# Substitutions in a minibinder against a fungal serine/threonine-protein phosphatase

The target was a serine/threonine-protein phosphatase from Agaricomycetes.

Target sequence: MALQPSFQKSLVIAGRYDAPHTLEVFLDYVCPFSAKMSLAIDSVLRPLFAPGGKYDGKVKLIFRNQVQPWHASSTLVHEAGLAVSRVAPQDFWKFSLALFKAQDEYFDIPTSTLTPLQIREKLAKLVGDAIGQDKVAAFQDTLALKSSPNGGNAVTDDLKYTIKFSRQNSIHVSPTVLWDGLVANEISSSWGEKEWKEFLEKKVTV

Starting binder: GNDDDYPFKEYMDMVDAAEKVAQAYRALVKNGYDAKSKAAMLKLANEFKAKYGLKNLLELASYALLDQFPDFKKYVQ

Backbone model:
């Protein structure tokens, strides 16, 4: 499945872009099971696909924004990920992991008394804490609302694309994982090193 | 840490335990509701409830099981 060229430096969170196998993870930052999978991505998959790893040059790992709109904050936290993709693409996964680890601050109840502006301010603080204060101004500028009353911000079209992409591919739930473009239903957020290595040993054919 | 420190690790442990209950329920359904699969699922569900409570199980299982959640809920209440 196609990845917008502008996101190749950020959303390919491990492995070489030209690797023959593709692992796609459709994650929502406010989904507890996506947060659980993010730990295995960080501690198991990224090292395996990195330079010198067992599957270096064989698998690329693509992050896919999975907005789940039944949580009001879901769109706002995905805007933040897309803004980081623009202003600091090299820090995208570092920011994303920090956001997964802080996800409870963006659950339905904690955000029920916050405005969208206040939620964006919380996300800007997280950007500063996770990837550096020098990124905060550009991040905030990217999320700044346009003058048209319903015009969104600089990442609104990116968000529309990510939502359309999941819908057109029948991706309904987070987390969902595709191996070489096909849903891999056996993959679980509970998988650790053993399960992931067994899967890759079976599936990597090149 | 102190009293307000890192809830995330403990929350992820609970999420992992909930996923294992959900997987055991999916296996129960796939195996045609056999007694062995039911006992295995209930053992994990009861361990979860003892450690984290029924409310947390229902909240996380509703997330994990989607369309299967209503039937699961009847088994664990």
């Amino acid at each position: 499945m196609a990845l917008q060229p502008s996101f190749q430096k950020s959303l390919v969170i491990a492995g070489r872009y030209d690797a023959p196998h593709t692992l796609e993870v459709f994650l929502d930052y406010v989904c507890p099971f996506s947060a659980k999978m993010s730990l295995a991505i960080d501690s198991v998959l990224r090292p395996l696909f990195a330079p010198g790893g067992k599957y270096d040059g064989k698998v690329k790992l693509i992050f896919r924004n999975q907005v789940q709109p039944w949580h009001a904050s879901s769109t706002l936290v995905h805007e933040a990920g897309l803004a980081v993709s623009r202003v600091a693409p090299q820090d995208f996964w570092k920011f994303s992991l920090a956001l997964f680890k802080a996800q409870d601050e963006y659950f339905d109840i904690p955000t029920s008394t916050l405005t969208p502006l206040q939620i964006r301010e919380k996300l800007a603080k997280l950007v500063g804490d996770a990837i550096g204060q020098d990124k905060v101004a550009a991040f905030q500028d990217t999320l700044a609302l346009k003058s048209s009353p319903n015009g969104g911000n600089a990442v609104t079209d990116d968000l529309k694309y990510t939502i359309k992409f999941s819908r057109q591919n029948s991706i309904h739930v987070s987390p969902t994982v595709l191996w070489d473009g096909l849903v891999a239903n056996e993959i679980s957020s509970s998988w650790g090193e053993k399960e992931w290595k067994e899967f890759l040993e079976k599936k990597v054919t090149v | 840490g102190n009293d307000d420190d890192y809830p995330f690790k403990e929350y992820m442990d609970m999420v992992d335990a909930a996923e294992k209950v959900a997987q055991a329920y999916r296996a129960l359904v796939k195996n045609g509701y056999d007694a062995k699969s039911k006992a295995a699922m209930l053992k994990l569900a009861n361990e979860f409830k003892a450690k984290y409570g029924l409310k947390n199980l229902l909240e996380l299982a509703s997330y994990a099981l989607l369309d299967q959640f209503p039937d699961f809920k009847k088994y664990v209440q």

All structures and outcomes here were computed rather than measured, and real binding may differ.

## 1. p.Leu60Phe

With p.Leu60Phe, in the binder's third helix, predicted affinity decreased sharply. Leu60 had rested against target Pro32 and Phe33, whereas the mutant could not be placed reliably. Both side chains are hydrophobic, so the ring's shape was probably the difficulty. The starting design remained the parent.

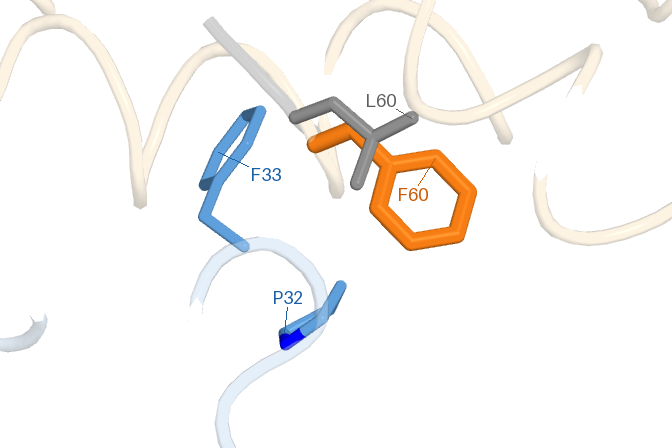
The p.Leu60Phe substitution, with the old side chain in gray, the new in orange, and target Pro32 and Phe33 in blue. In every panel, a dashed line is a polar contact in that particular model; a bond that most other predictions lack is treated as absent in the text.

## 2. p.Phe8Tyr and p.Tyr11Ile

Together, p.Phe8Tyr and p.Tyr11Ile in helix 1 were predicted to be strongly deleterious. Phe8 had lain among target Ala35, Leu39, Phe100 and Lys101, and Tyr11 against target Pro32 and Phe107. No convincing complex emerged. A hydroxyl in largely nonpolar surroundings or the missing ring at position 11 could have been responsible.

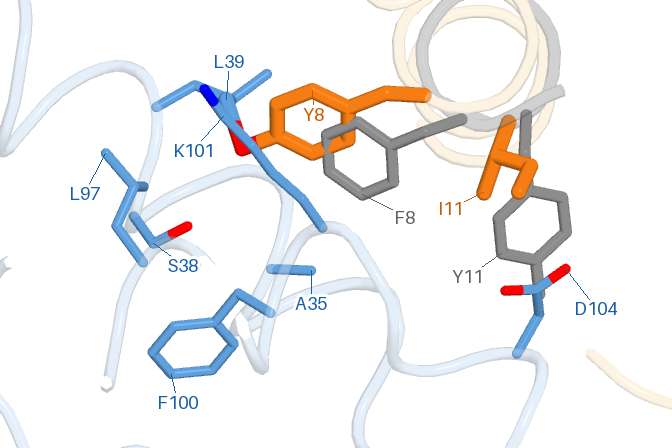
The p.Phe8Tyr and p.Tyr11Ile substitutions, with target residues including Ala35, Leu39, Phe100 and Lys101.

## 3. p.Tyr11Phe and p.Leu60Phe

The mutant combining p.Tyr11Phe and p.Leu60Phe was far less likely to bind, by the model. Both original residues had touched target Pro32, and the new binding mode was uncertain. Phe60 alone had already caused a large setback, so this revealed little about the Tyr11 hydroxyl.

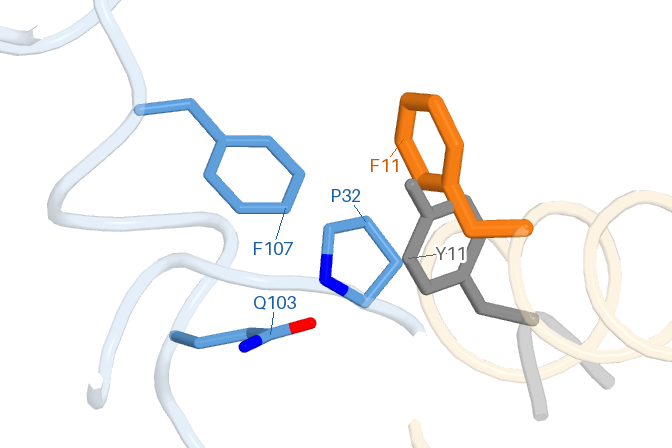
The p.Tyr11Phe substitution beside target Pro32, Gln103 and Phe107.

## 4. p.Met12Leu and p.Tyr63Leu

Predicted affinity decreased when p.Met12Leu in helix 1 accompanied p.Tyr63Leu in helix 3. Met12 had spanned target Ala35, Lys36 and Leu39, but leucine reached only Leu39. Tyr63 had nestled against target Cys31, Pro32, Phe33 and His71, hydrogen bonding to His71 and the Val30 backbone. Leucine, lacking both ring and hydroxyl, kept only Pro32. Either loss could have mattered, and neither substitution was retained.

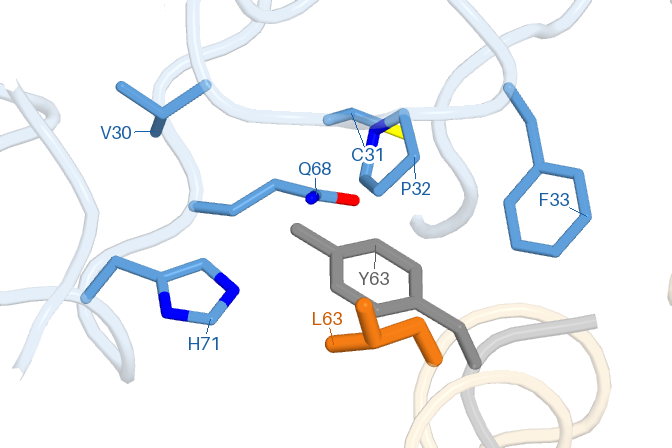
The p.Tyr63Leu substitution with target Val30, Cys31, Pro32, Phe33, Gln68 and His71.

## 5. p.Asp3Tyr

Predicted affinity increased with p.Asp3Tyr, in the binder's N-terminal loop, and this mutant became the parent. Aspartate had made no lasting contact, while tyrosine reached target Leu39, plausibly covering more nonpolar surface.

Other contacts shifted too. Binder Tyr11 left target Pro32 and hydrogen bonded to target Gln103, binder Ala18 met target Phe33, and binder Phe8 lost target Ala35 and Phe100. The benefit may therefore have extended beyond the new ring's own contact.

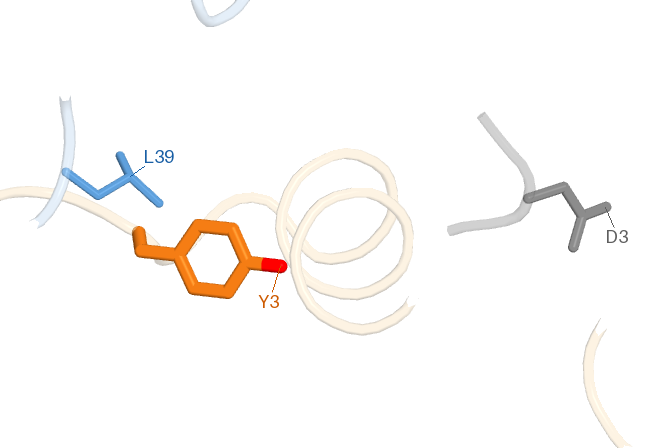
The p.Asp3Tyr substitution near target Leu39, with the old binder superimposed on the new pose.

## 6. p.Tyr3Asp and p.Gln23Ser

Pairing p.Tyr3Asp with p.Gln23Ser in helix 1 was predicted to be deleterious. Position 3 lost target Leu39, and binder Phe8 and Tyr11 returned to their earlier partners. The shorter serine also failed to keep Gln23's hydrogen bond to target Ser188. Undoing the previous gain could have sufficed, although this mutant did not separate the effects. Tyr3 stayed in the parent.

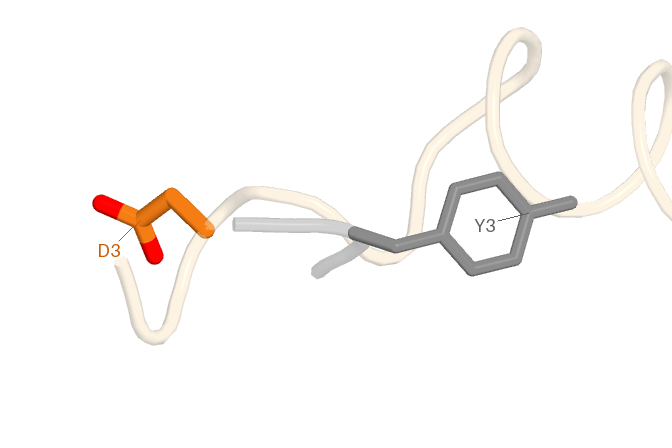
The p.Tyr3Asp substitution, with the old binder superimposed on the new pose and no target residue near enough to draw.

## 7. p.Leu60Ile

By the model, p.Leu60Ile made the design much less likely to bind. Leu60 had touched target Pro32 in this parent, but the mutant had no dependable placement. Isoleucine matches leucine in size while branching nearer the backbone, which suggested that shape mattered here, perhaps along with helix preference.

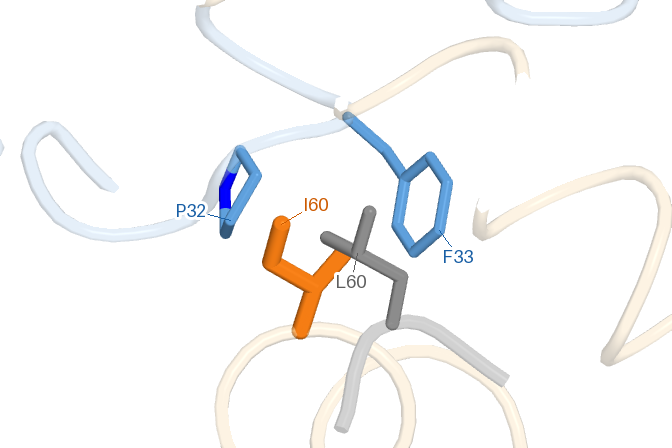
The p.Leu60Ile substitution next to target Pro32 and Phe33.

## 8. p.Asn2Gln

The loop substitution p.Asn2Gln was predicted to be neutral and was not kept. A backbone hydrogen bond between Asn2 and target Lys101 gave way to a glancing contact with target Asp42, while binder Tyr11 gained target Phe107. These exchanges apparently either balanced out or mattered little.

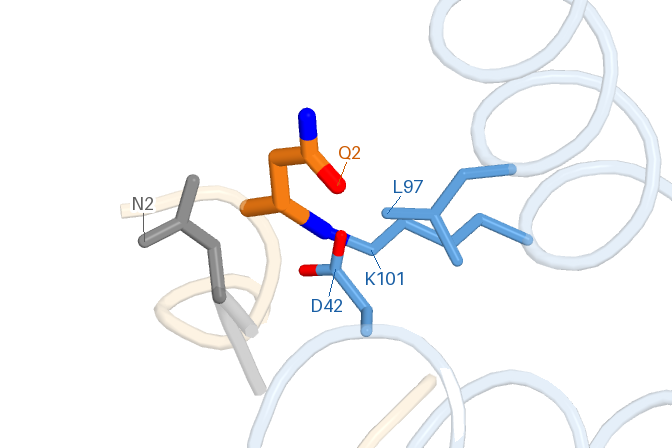
The p.Asn2Gln substitution with target Asp42, Leu97 and Lys101.

## 9. p.Phe8Met

A large decrease in predicted affinity followed p.Phe8Met. Phe8 had leaned on target Leu39 and Lys101, and without it the model found no trustworthy arrangement. Flexible methionine presumably could not reproduce the fit of a flat, rigid phenyl ring, despite being hydrophobic.

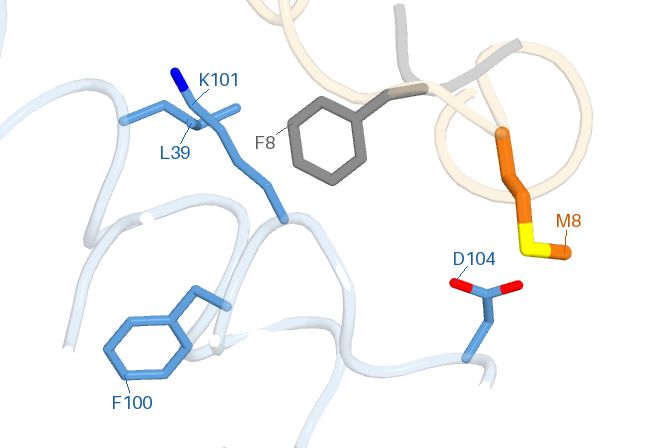
The p.Phe8Met substitution among target Leu39, Phe100, Lys101 and Asp104.

## 10. p.Tyr11Arg

The p.Tyr11Arg mutant was more likely to bind, by the model, and became the parent, carrying Tyr3 with it. Tyr11 had contacted and hydrogen bonded to target Gln103. Arginine instead lay against target Asp104 and formed a salt bridge, so charge complementarity was a reasonable explanation.

Elsewhere, binder Tyr3, Asp4 and Val15 gained target Pro32, Phe107 and Lys36, respectively. The losses included the hydrogen bond between binder Asp16 and target Ser190.

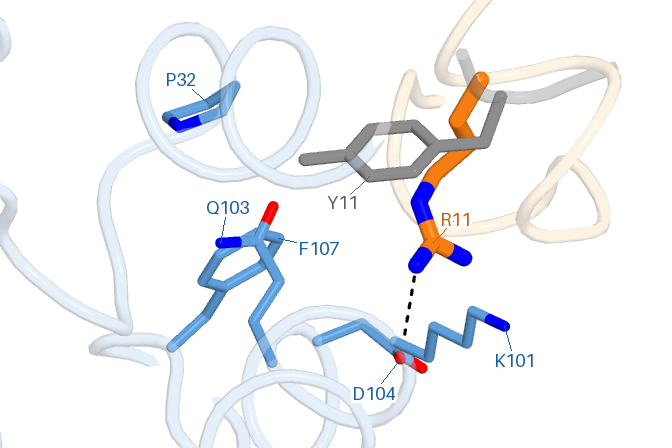
The p.Tyr11Arg substitution with target Pro32, Lys101, Gln103, Asp104 and Phe107.

## 11. p.Leu60Ala

On the new parent, p.Leu60Ala was predicted to be severely deleterious. Leucine had covered target Pro32 and Phe33, whereas alanine only grazed Phe33. Its methyl group probably left this hydrophobic part of the interface underfilled.

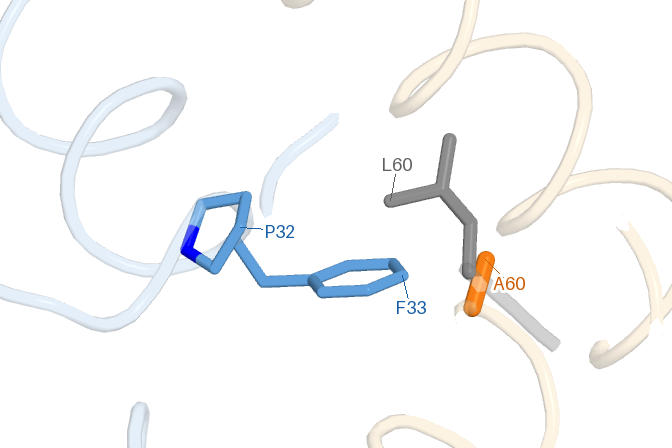
The p.Leu60Ala substitution beside target Pro32 and Phe33.

## 12. p.Leu60Ile

When p.Leu60Ile was made with Arg11 present, predicted affinity again decreased steeply. Isoleucine kept target Phe33 but lost Pro32, and the salt bridge between binder Asp16 and target Lys36 disappeared. A poor local fit in helix 3 may thus have disturbed the seating of helix 1.

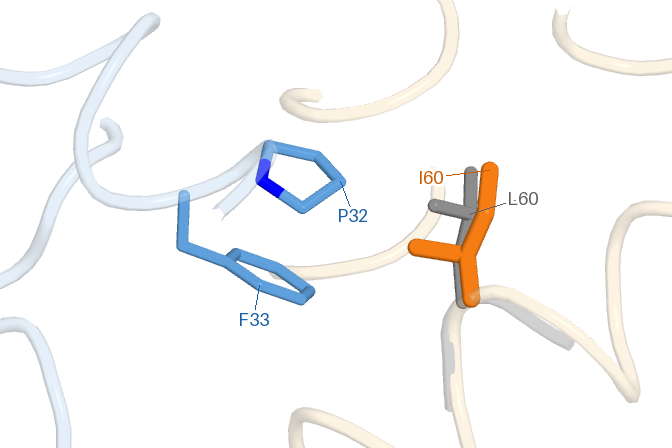
The p.Leu60Ile substitution with target Pro32 and Phe33.

## 13. p.Gln23Lys

Predicted affinity was essentially unchanged by p.Gln23Lys, and the parent stood. Gln23 had hydrogen bonded to target Ser188 and Ser190, while lysine found no regular partner. Those bonds to a target loop seemed to contribute little, as is common where water can satisfy the same groups.

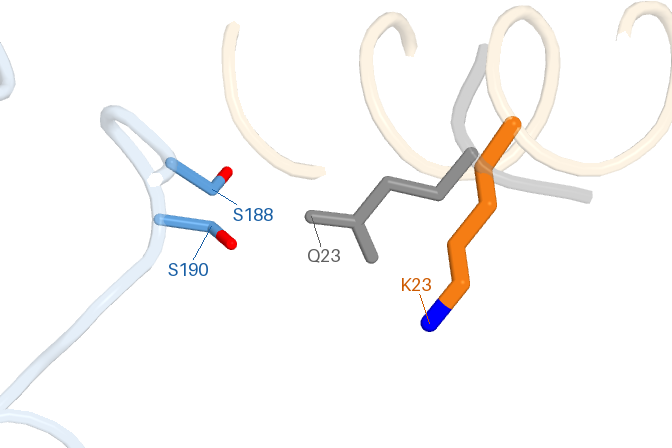
The p.Gln23Lys substitution near target Ser188 and Ser190.

## 14. p.Ala18Arg

In helix 1, p.Ala18Arg left the design far less likely to bind, by the model. Alanine had only brushed target Phe33, and arginine made fuller contact. However, binder Arg11 shifted from target Asp104 toward Pro32, Gln103 and Phe107, while binder Tyr3 and Asp16 lost their packing against target Phe107 and Lys36, respectively. Accommodating a long, charged side chain beside the hydrophobic patch probably cost more than the contact returned.

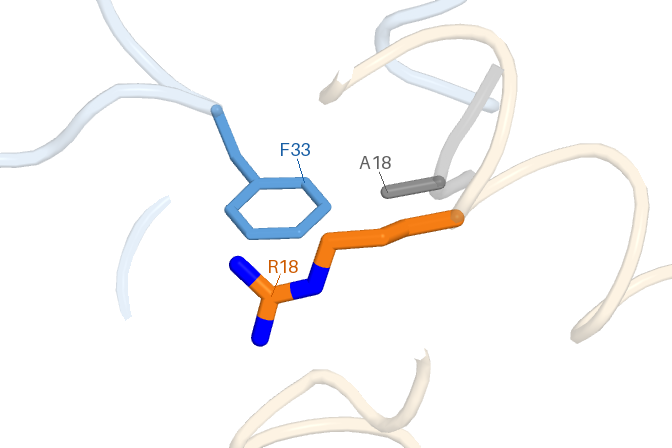
The p.Ala18Arg substitution beside target Phe33.

## 15. p.Gln23Thr

The model predicted p.Gln23Thr to be neutral, so glutamine stayed. Threonine gave up the hydrogen bonds to target Ser188 and Ser190 and scarcely reached Ser188. Binder Asp16 gained hydrogen bonding to target Ser190, which may have compensated, though the lysine mutant had already suggested a tolerant position.

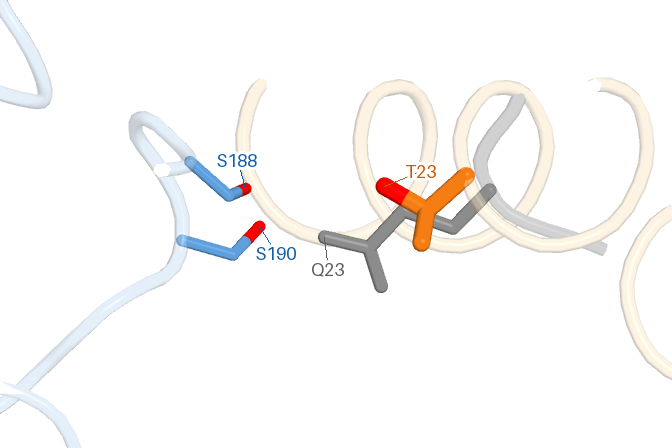
The p.Gln23Thr substitution with target Ser188 and Ser190.

## 16. p.Asp4Ser and p.Glu59Phe

The combination of p.Asp4Ser in the N-terminal loop and p.Glu59Phe in helix 3 was predicted to be beneficial, and both were kept. Asp4 had rested on target Phe107, while serine only skimmed it and target Asp104. Glu59 had lacked a consistent partner, but phenylalanine settled against target Pro32 and Phe107.

Binder Tyr63 also gained contact with target Cys31 and a hydrogen bond to target His71, while binder Glu19 lost its packing against target Phe33 and Ser190. Burial of the new ring was a plausible cause, but each substitution also removed a negative charge, and neither was tested alone.

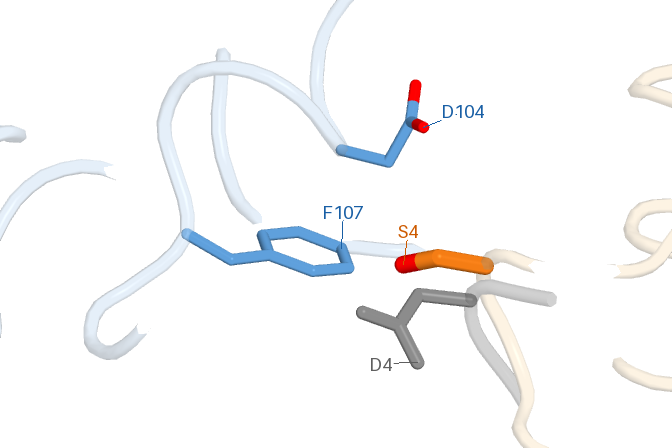
The p.Asp4Ser substitution near target Asp104 and Phe107.

## The final design and what the target favored

The best design carried p.Asp3Tyr, p.Asp4Ser, p.Tyr11Arg and p.Glu59Phe. By the model, it was far more likely to bind than the start, and its interface was predicted with confidence.

Final binder: GNYSDYPFKERMDMVDAAEKVAQAYRALVKNGYDAKSKAAMLKLANEFKAKYGLKNLLFLASYALLDQFPDFKKYVQ

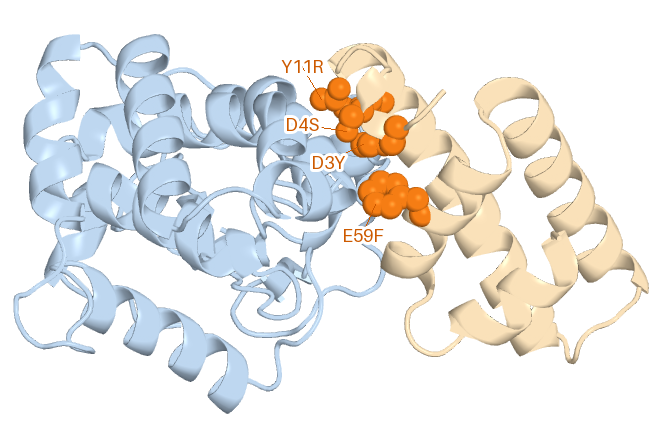
The whole final complex, with the target in pale blue, the binder in pale orange, and side chains that differ from the start as orange spheres.

The predictions favored a closely fitted hydrophobic surface over target Pro32 and Phe33, supplied by binder Val15, Phe59, Leu60, Tyr63 and Ala64. Position 60 called for leucine over a larger, smaller or differently branched side chain. Along target Leu39, the model preferred phenylalanine at binder position 8. Binder Met12 and the hydrogen-bonding Tyr63 also looked worth keeping, although they were only replaced together.

Around this core, the predictions favored tyrosine at binder position 3, arginine at 11 opposite target Asp104, and Ser4 paired with Phe59. The acidic binder Asp16, never itself varied, kept its salt bridge to target Lys36, while binder position 23 tolerated lysine or threonine. The changes to avoid, by the model, were reshaping Leu60, exchanging the Phe8 ring for methionine, and putting a bulky arginine in place of the small Ala18.